Client: I have a nanobody designed against a bacterial cupin. How does it sit on its target?

Target sequence: MGDPIRTVLAHAPELMVVRFTFAADDRGALHSHPHVQSTYVSSGRYRFTVDGREFEVGPGDAFVIPSGAVHGCICLEAGELIDSFTPRRDDFL

Starting nanobody: QVQLVESGGGMVQPGGSLRLSCAASGFTFSDNNMSWVRRAPGKGPEWVSYINADTGRIIYADSVKGRFTISRDNAKNTLYLQMNSLKPEDTALYYCARLESDDEYGIDYWGQGTQVTVSS

In silico complex, binder last:
């Protein structure tokens, strides 16, 4: 299993929208970044960890990850997440 | 070649303690964020704890806060998990995990795991 497929959908310096396409995989990593992130679940099922809190999400769910929060997820059922970041993730370009 | 070798698991009664170790080789240990992950029988993995290499920031899962302590010894390339006040629900295979990238959804490299069994 490899990393999910990252597709930048739109961006400006202040905001970026990215699609991530997952196969089911139980080896998600934790990380943090200064960008505020929103995540919308387009399809699939995921277990997220944000600053030590674990919760499951499915299609139609959304949440916000504050700046600096340590987070990660495991894809339980294949699908897609739509993430937005402010400011733009320049490392994705 | 990257290797992570976990040890220190075993059987213990509820309320007991164990200390897990993870010997790391094949990479610059001190530059890498590290975590402990566990997999209980019939369940998906659960992050237990995380330590940031640069800042030393530590995060615990809510289920283990106050009972488990992560630490690292960069001179010995070893990650530790001190587990106190163990409960039957802590029974799992415990993995040391190396965090690989700044990508949003990177993949961990795990060792083979060490079994912890908490039962009376």
């Amino acid at each position: 299993m490899g990393d999910p497929i990252r597709t930048v959908l739109a961006h400006a310096p202040e905001l970026m929208v990215v699609r991530f396409t997952f196969a089911a995989d139980d080896r998600g990593a934790l990380h943090s970044h200064p960008h505020v992130q929103s995540t919308y679940v387009s399809s699939g099922r995921y277990r997220f960890t944000v600053d030590g809190r674990e919760f499951e999400v499915g299609p139609g769910d959304a949440f916000v990850i504050p700046s600096g929060a340590v987070h990660g997820c495991i894809c339980l059922e294949a699908g897609e997440l739509i993430d937005s970041f402010t400011p733009r993730r320049d490392d994705f370009l | 070649q990257v290797q992570l070798v976990e040890s220190g698991g075993g059987m213990v009664q509820p309320g007991g303690s164990l200390r897990l170790s993870c010997a790391a080789s094949g990479f610059t240990f001190s530059d890498n964020n590290m975590s402990w992950v566990r997999r209980a029988p019939g369940k998906g993995p659960e992050w237990v704890s995380y330590i940031n290499a640069d800042t030393g920031r530590i995060i615990y899962a809510d289920s283990v806060k106050g009972r488990f302590t992560i630490s690292r010894d960069n001179a010995k390339n070893t990650l530790y998990l001190q587990m106190n006040s163990l409960k039957p629900e802590d029974t799992a295979l415990y993995y040391c995990a190396r965090l690989e990238s700044d990508d949003e959804y990177g993949i961990d490299y795990w060792g083979q795991g060490t079994q912890v069994t908490v039962s009376s």

Consultant: Every structure and binding outcome here is a computer prediction, not a measurement. Numbering is sequential along each chain, with no antibody scheme.

In CDR3, the binder's E104 hydrogen-bonds to the target's H31, H33, Q37 and H71, while its neighbour Y105 lies in a largely hydrophobic pocket. From CDR2, Y50 rests against the target's L30 and V70. Framework residues, including P45, W47 and W110, widen the interface.

Client: Does the binder mutation D102N affect binding?

Consultant: It seems to: predicted binding weakens. D102, in CDR3, only grazes the target's R89 and D91, and the asparagine variant has no reliable pose. The charge may matter, but such faint contacts don't settle it.

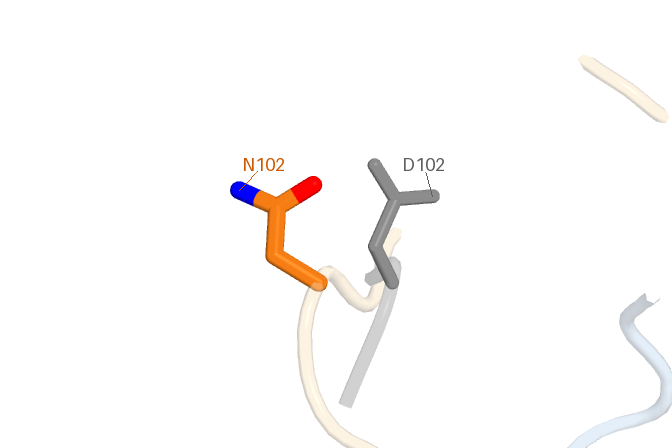
D102N, with the old side chain gray and the new one orange; target residues, blue in these close-ups, are too distant to appear here. The close-ups each come from a single predicted structure, whose polar contacts are dashed; the text goes by what most predictions agree on, which may be fewer bonds.

Client: How does D102E alter the interaction?

Consultant: The modelled interaction is diminished, and the binder again can't be placed with confidence. Glutamate keeps the charge but is longer, so charge alone is apparently not enough. Aspartate may suit the loop's shape.

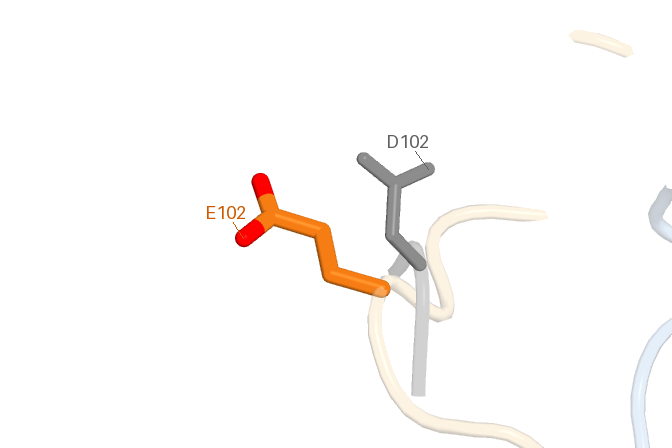
D102E, with no target residue near enough to draw.

Client: Does L99V weaken the interaction?

Consultant: Yes, it is predicted to weaken it greatly. L99, in CDR3, leans on the target's A29 and L30. Valine yields no dependable pose; being shorter and branched nearer the backbone, it may fall short of that patch.

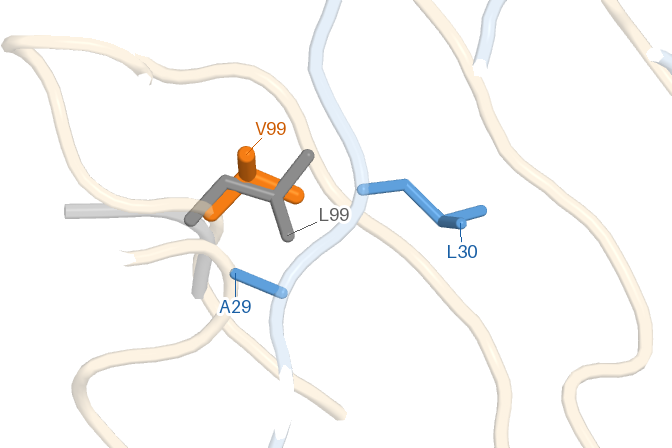
L99V laid onto the earlier design's pose, with target residues A29 and L30.

Client: Is the D103G version a better binder than the baseline, our best design so far?

Consultant: No, it's expected to be far poorer. D103, in CDR3, forms a salt bridge with the target's R6, though it also sits near the like-charged D3. Glycine gives no trustworthy pose, perhaps because it both removes the bridge and loosens the loop.

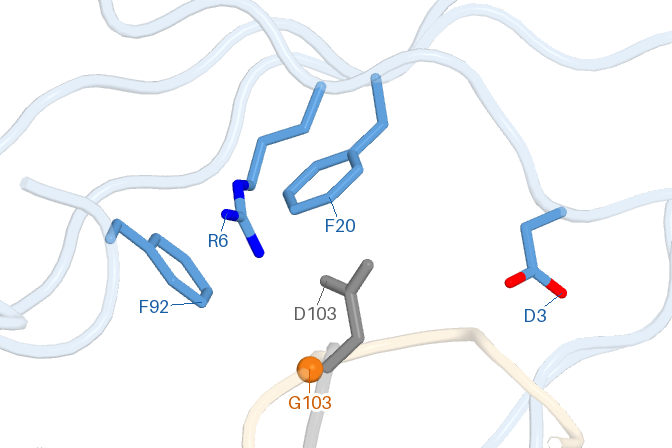
D103G, with target residues D3, R6, F20 and F92.

Client: Tell me whether N52D affects binding.

Consultant: It appears to: computed binding improves, and N52D joins the baseline. Neither residue at this CDR2 position keeps a steady hold on the target, and the binder's W47 loses its packing against the target's G28, G72 and C73. The contacts don't explain the gain.

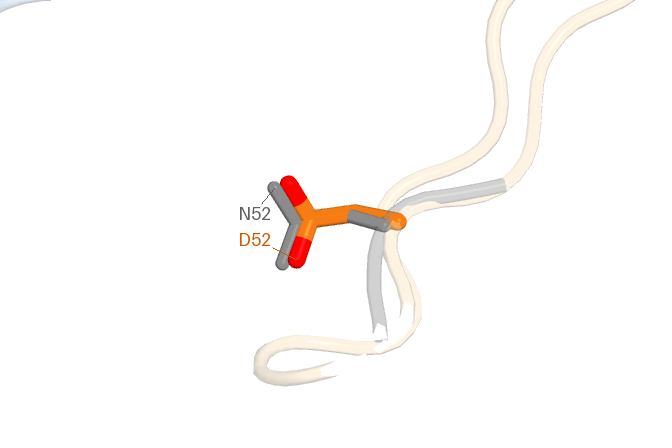
N52D, with no target residue within drawing range.

Client: What does I107R do to the interaction?

Consultant: The predicted interaction is enhanced. I107, in CDR3, lies against the target's acidic D3. Arginine keeps that packing and adds a salt bridge to it, the likely source of the gain. The baseline now carries N52D and I107R.

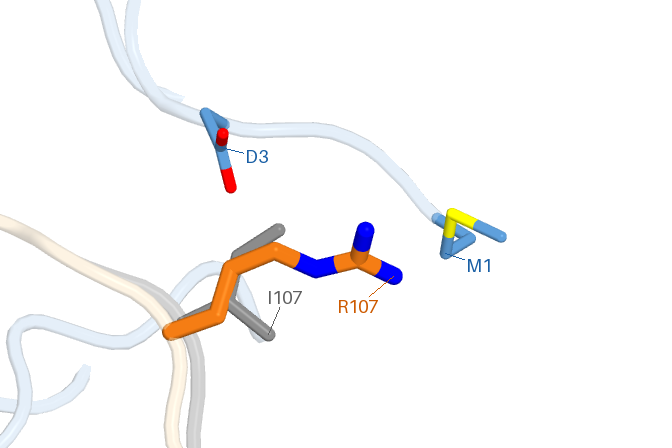
I107R, with target residues M1 and D3.

Client: Does the next step, D103W, weaken binding?

Consultant: Yes, sharply, according to the prediction. The salt bridge to the target's R6 gives way to simple packing. Elsewhere, the binder's L99 gains contact with the target's A29, and Y105 a hydrogen bond to the target's Q37. Even so, a bulky ring seems a poor substitute for a complementary charge.

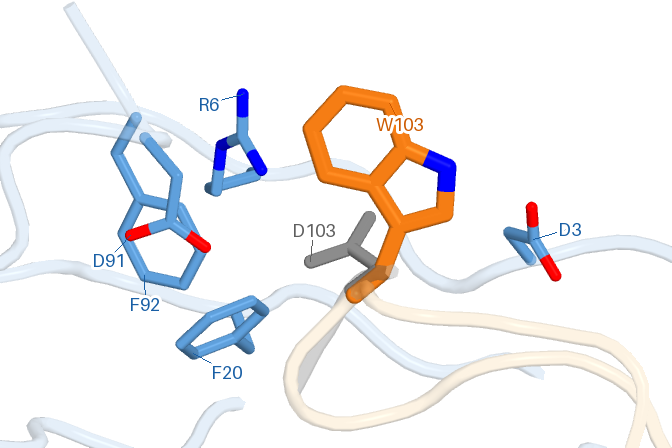
D103W, with target residues D3, R6, F20, D91 and F92.

Client: Is the Y105G version better than the baseline?

Consultant: No, it's modelled as a much poorer binder. The tyrosine nestles among the target's P4, F20, F22, G28, F48, C73 and L81, and hydrogen-bonds to its D83. Glycine produces no reliable pose and would presumably leave that pocket empty.

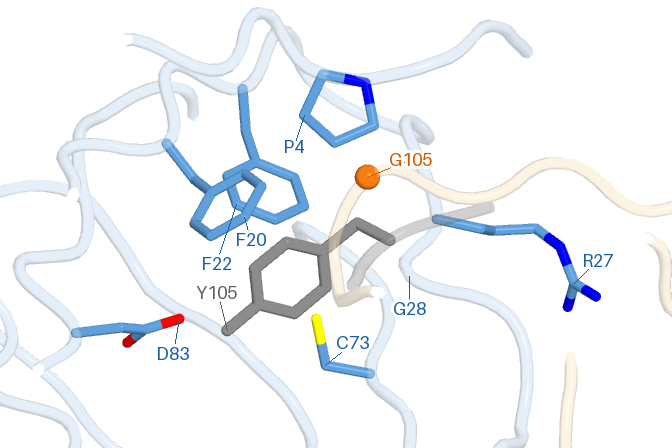
Y105G, with target residues P4, F20, F22, R27, G28, C73 and D83.

Client: Does E104Y make a difference to binding?

Consultant: It seems to: predicted binding drops steeply. Besides its hydrogen bonds to the target's histidines and Q37, E104 forms a salt bridge with the target's R89. The tyrosine variant's placement is uncertain, and a large neutral ring probably can't reproduce that polar network.

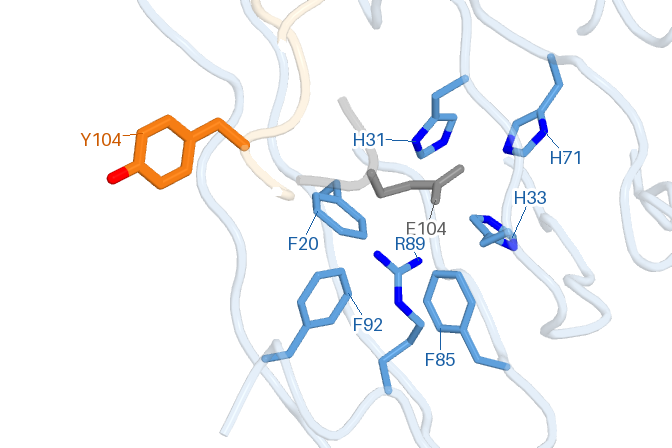
E104Y laid onto the earlier design's pose, with target residues including H31, H33, H71 and R89.

Client: How does Y105I change the interaction?

Consultant: The computed interaction is greatly diminished, with no convincing pose. Isoleucine is hydrophobic, but offers neither a flat ring for the target's phenylalanines nor a hydroxyl for its D83. Hydrophobicity alone doesn't appear to satisfy this pocket.

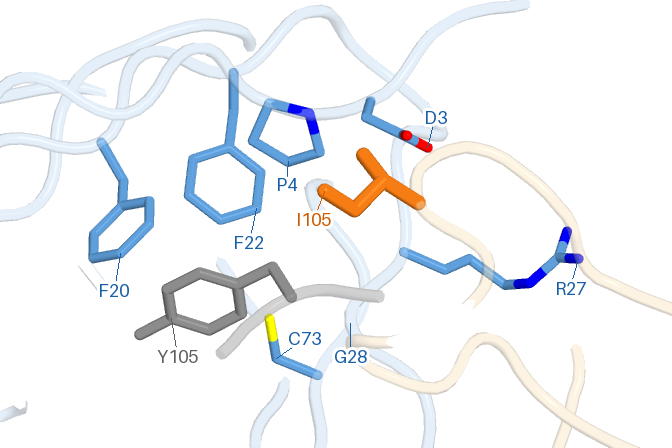
Y105I laid onto the earlier design's pose, with target residues including P4, F20, F22 and C73.

Client: Does Y50L weaken the interaction?

Consultant: Yes, the predicted loss is large. Y50 covers the target's L30 and V70, whereas leucine makes no lasting contact, suggesting that the ring's reach matters. Hydrogen bonds gained from the binder's Y105 and R107 to the target's Q37 and D3, respectively, don't compensate.

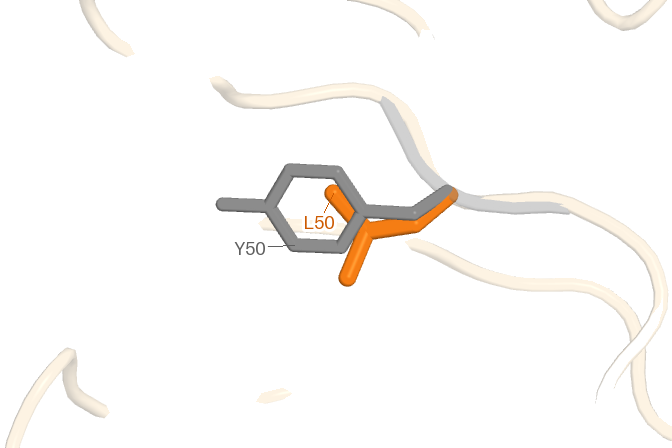
Y50L, with the old binder laid onto the new pose and no target residue close enough to draw.

Client: Would the E104D version bind better than the baseline?

Consultant: No, it's expected to bind far worse. Aspartate keeps the salt bridge to the target's R89 and hydrogen bonds to H31 and H33, and adds packing against F92. However, it loses the bonds to Q37 and H71 and the backbone bond with H31, while the binder's Y105 picks up Q37. One carbon shorter, it probably can't span the site.

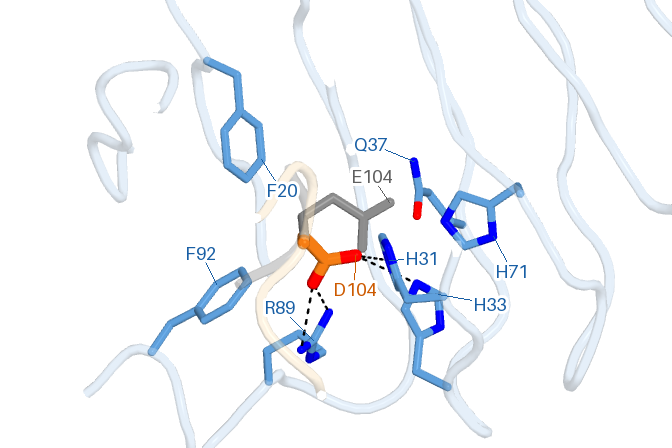
E104D, with target residues F20, H31, H33, Q37, H71, R89 and F92.

Client: Tell me whether D103Y affects binding.

Consultant: Apparently so: modelled binding weakens. The salt bridge to the target's R6 goes, although a backbone hydrogen bond to its H31 appears and the binder's L99 gains contact with the target's A29. As with glycine and tryptophan, losing the charge is the likely cost.

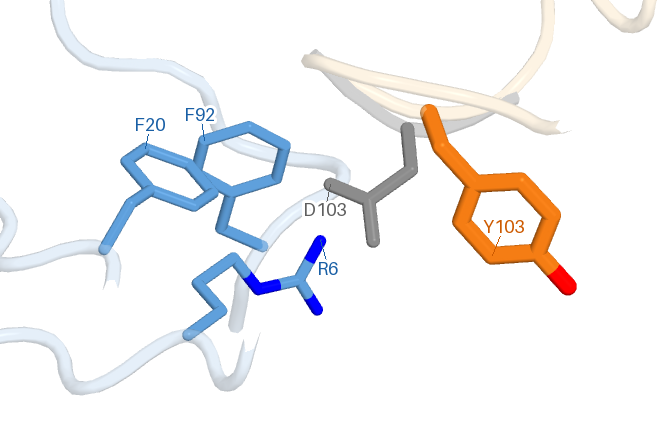
D103Y, with target residues R6, F20 and F92.

Client: How does I59L alter the interaction?

Consultant: It is predicted to diminish it. Both side chains at this CDR2 position touch the target's D51 and V70. With leucine, though, the binder's D62 loses its backbone hydrogen bond to the target's G52, and R107 its packing against the target's D3. The different branching may shift how the binder sits.

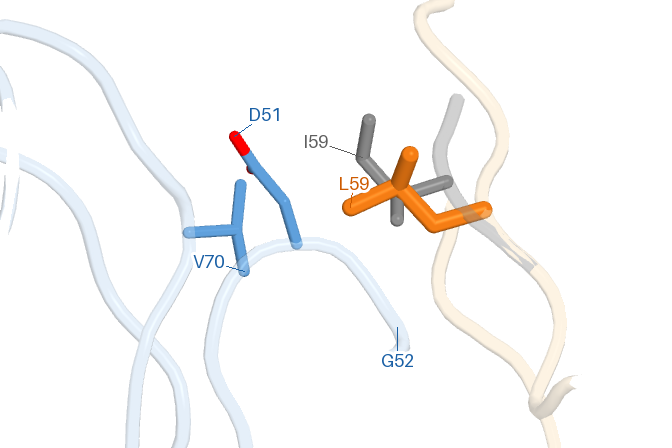
I59L, with target residues D51, G52 and V70.

Client: Does L99F weaken binding?

Consultant: Yes, computed binding is weaker. The baseline's leucine rests on the target's L30, while phenylalanine meets A29 and H31 instead. The binder's Y105, G106 and R107 gain hydrogen bonds, but R107 stops packing against the target's D3. The larger ring may nudge CDR3 into a less favorable fit.

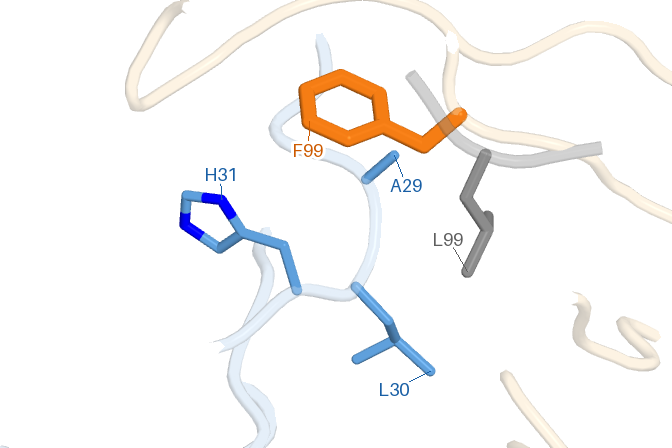
L99F, with target residues A29, L30 and H31.

Client: Is the N32Y version a better binder than the baseline?

Consultant: Yes, it's predicted to be better, and the mutation is kept. Neither residue at this CDR1 position touches the target consistently, but the binder's L99 gains packing against the target's A29. Indirect support for CDR3 is possible, though the contacts don't establish it.

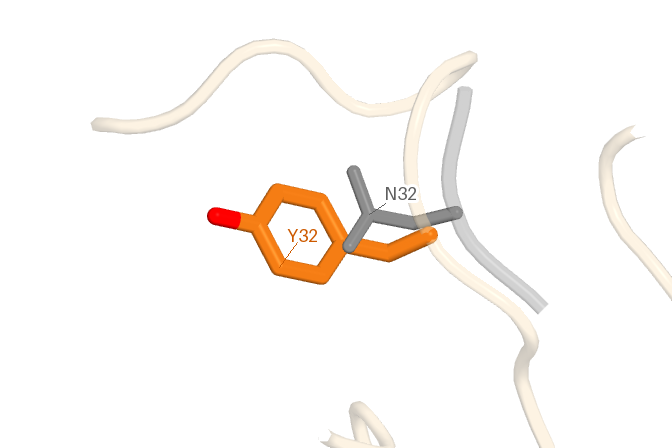
N32Y, with no target residue near enough to show.

Client: Which design ranks highest overall?

Consultant: The one carrying N32Y, N52D and I107R. Its predicted binding is far better than the starting design's, and its interface is modelled with confidence.

Final sequence: QVQLVESGGGMVQPGGSLRLSCAASGFTFSDYNMSWVRRAPGKGPEWVSYIDADTGRIIYADSVKGRFTISRDNAKNTLYLQMNSLKPEDTALYYCARLESDDEYGRDYWGQGTQVTVSS

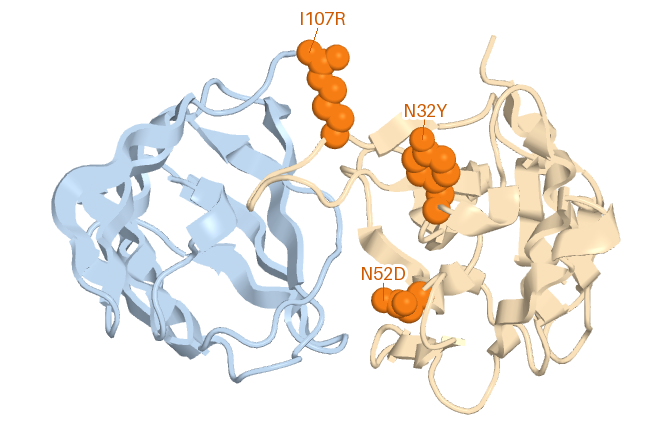
The whole final complex, with the target pale blue, the binder pale orange and the side chains that differ from the start as orange spheres.

Client: So what does this target want from a binder?

Consultant: The predictions favor an interface built around CDR3. That means glutamate at 104, long enough to span the target's histidine-rich site, and tyrosine at 105 to fill the aromatic pocket and bond to the target's D83. On either side they favor complementary charges: the binder's D103 facing the target's R6, and its R107 facing the target's D3.

The target's surface around L30 and V70 appears selective about shape, preferring the binder's L99, Y50 and I59 to the other hydrophobic residues tried. The binder's Y32, D52 and D102 are favored too, for reasons direct contacts leave unclear.

The predictions argue against removing the charge at 103, shortening or neutralizing 104, and giving up the rings at 50 and 105. Even conservative swaps at 59, 99 and 102 cost predicted binding.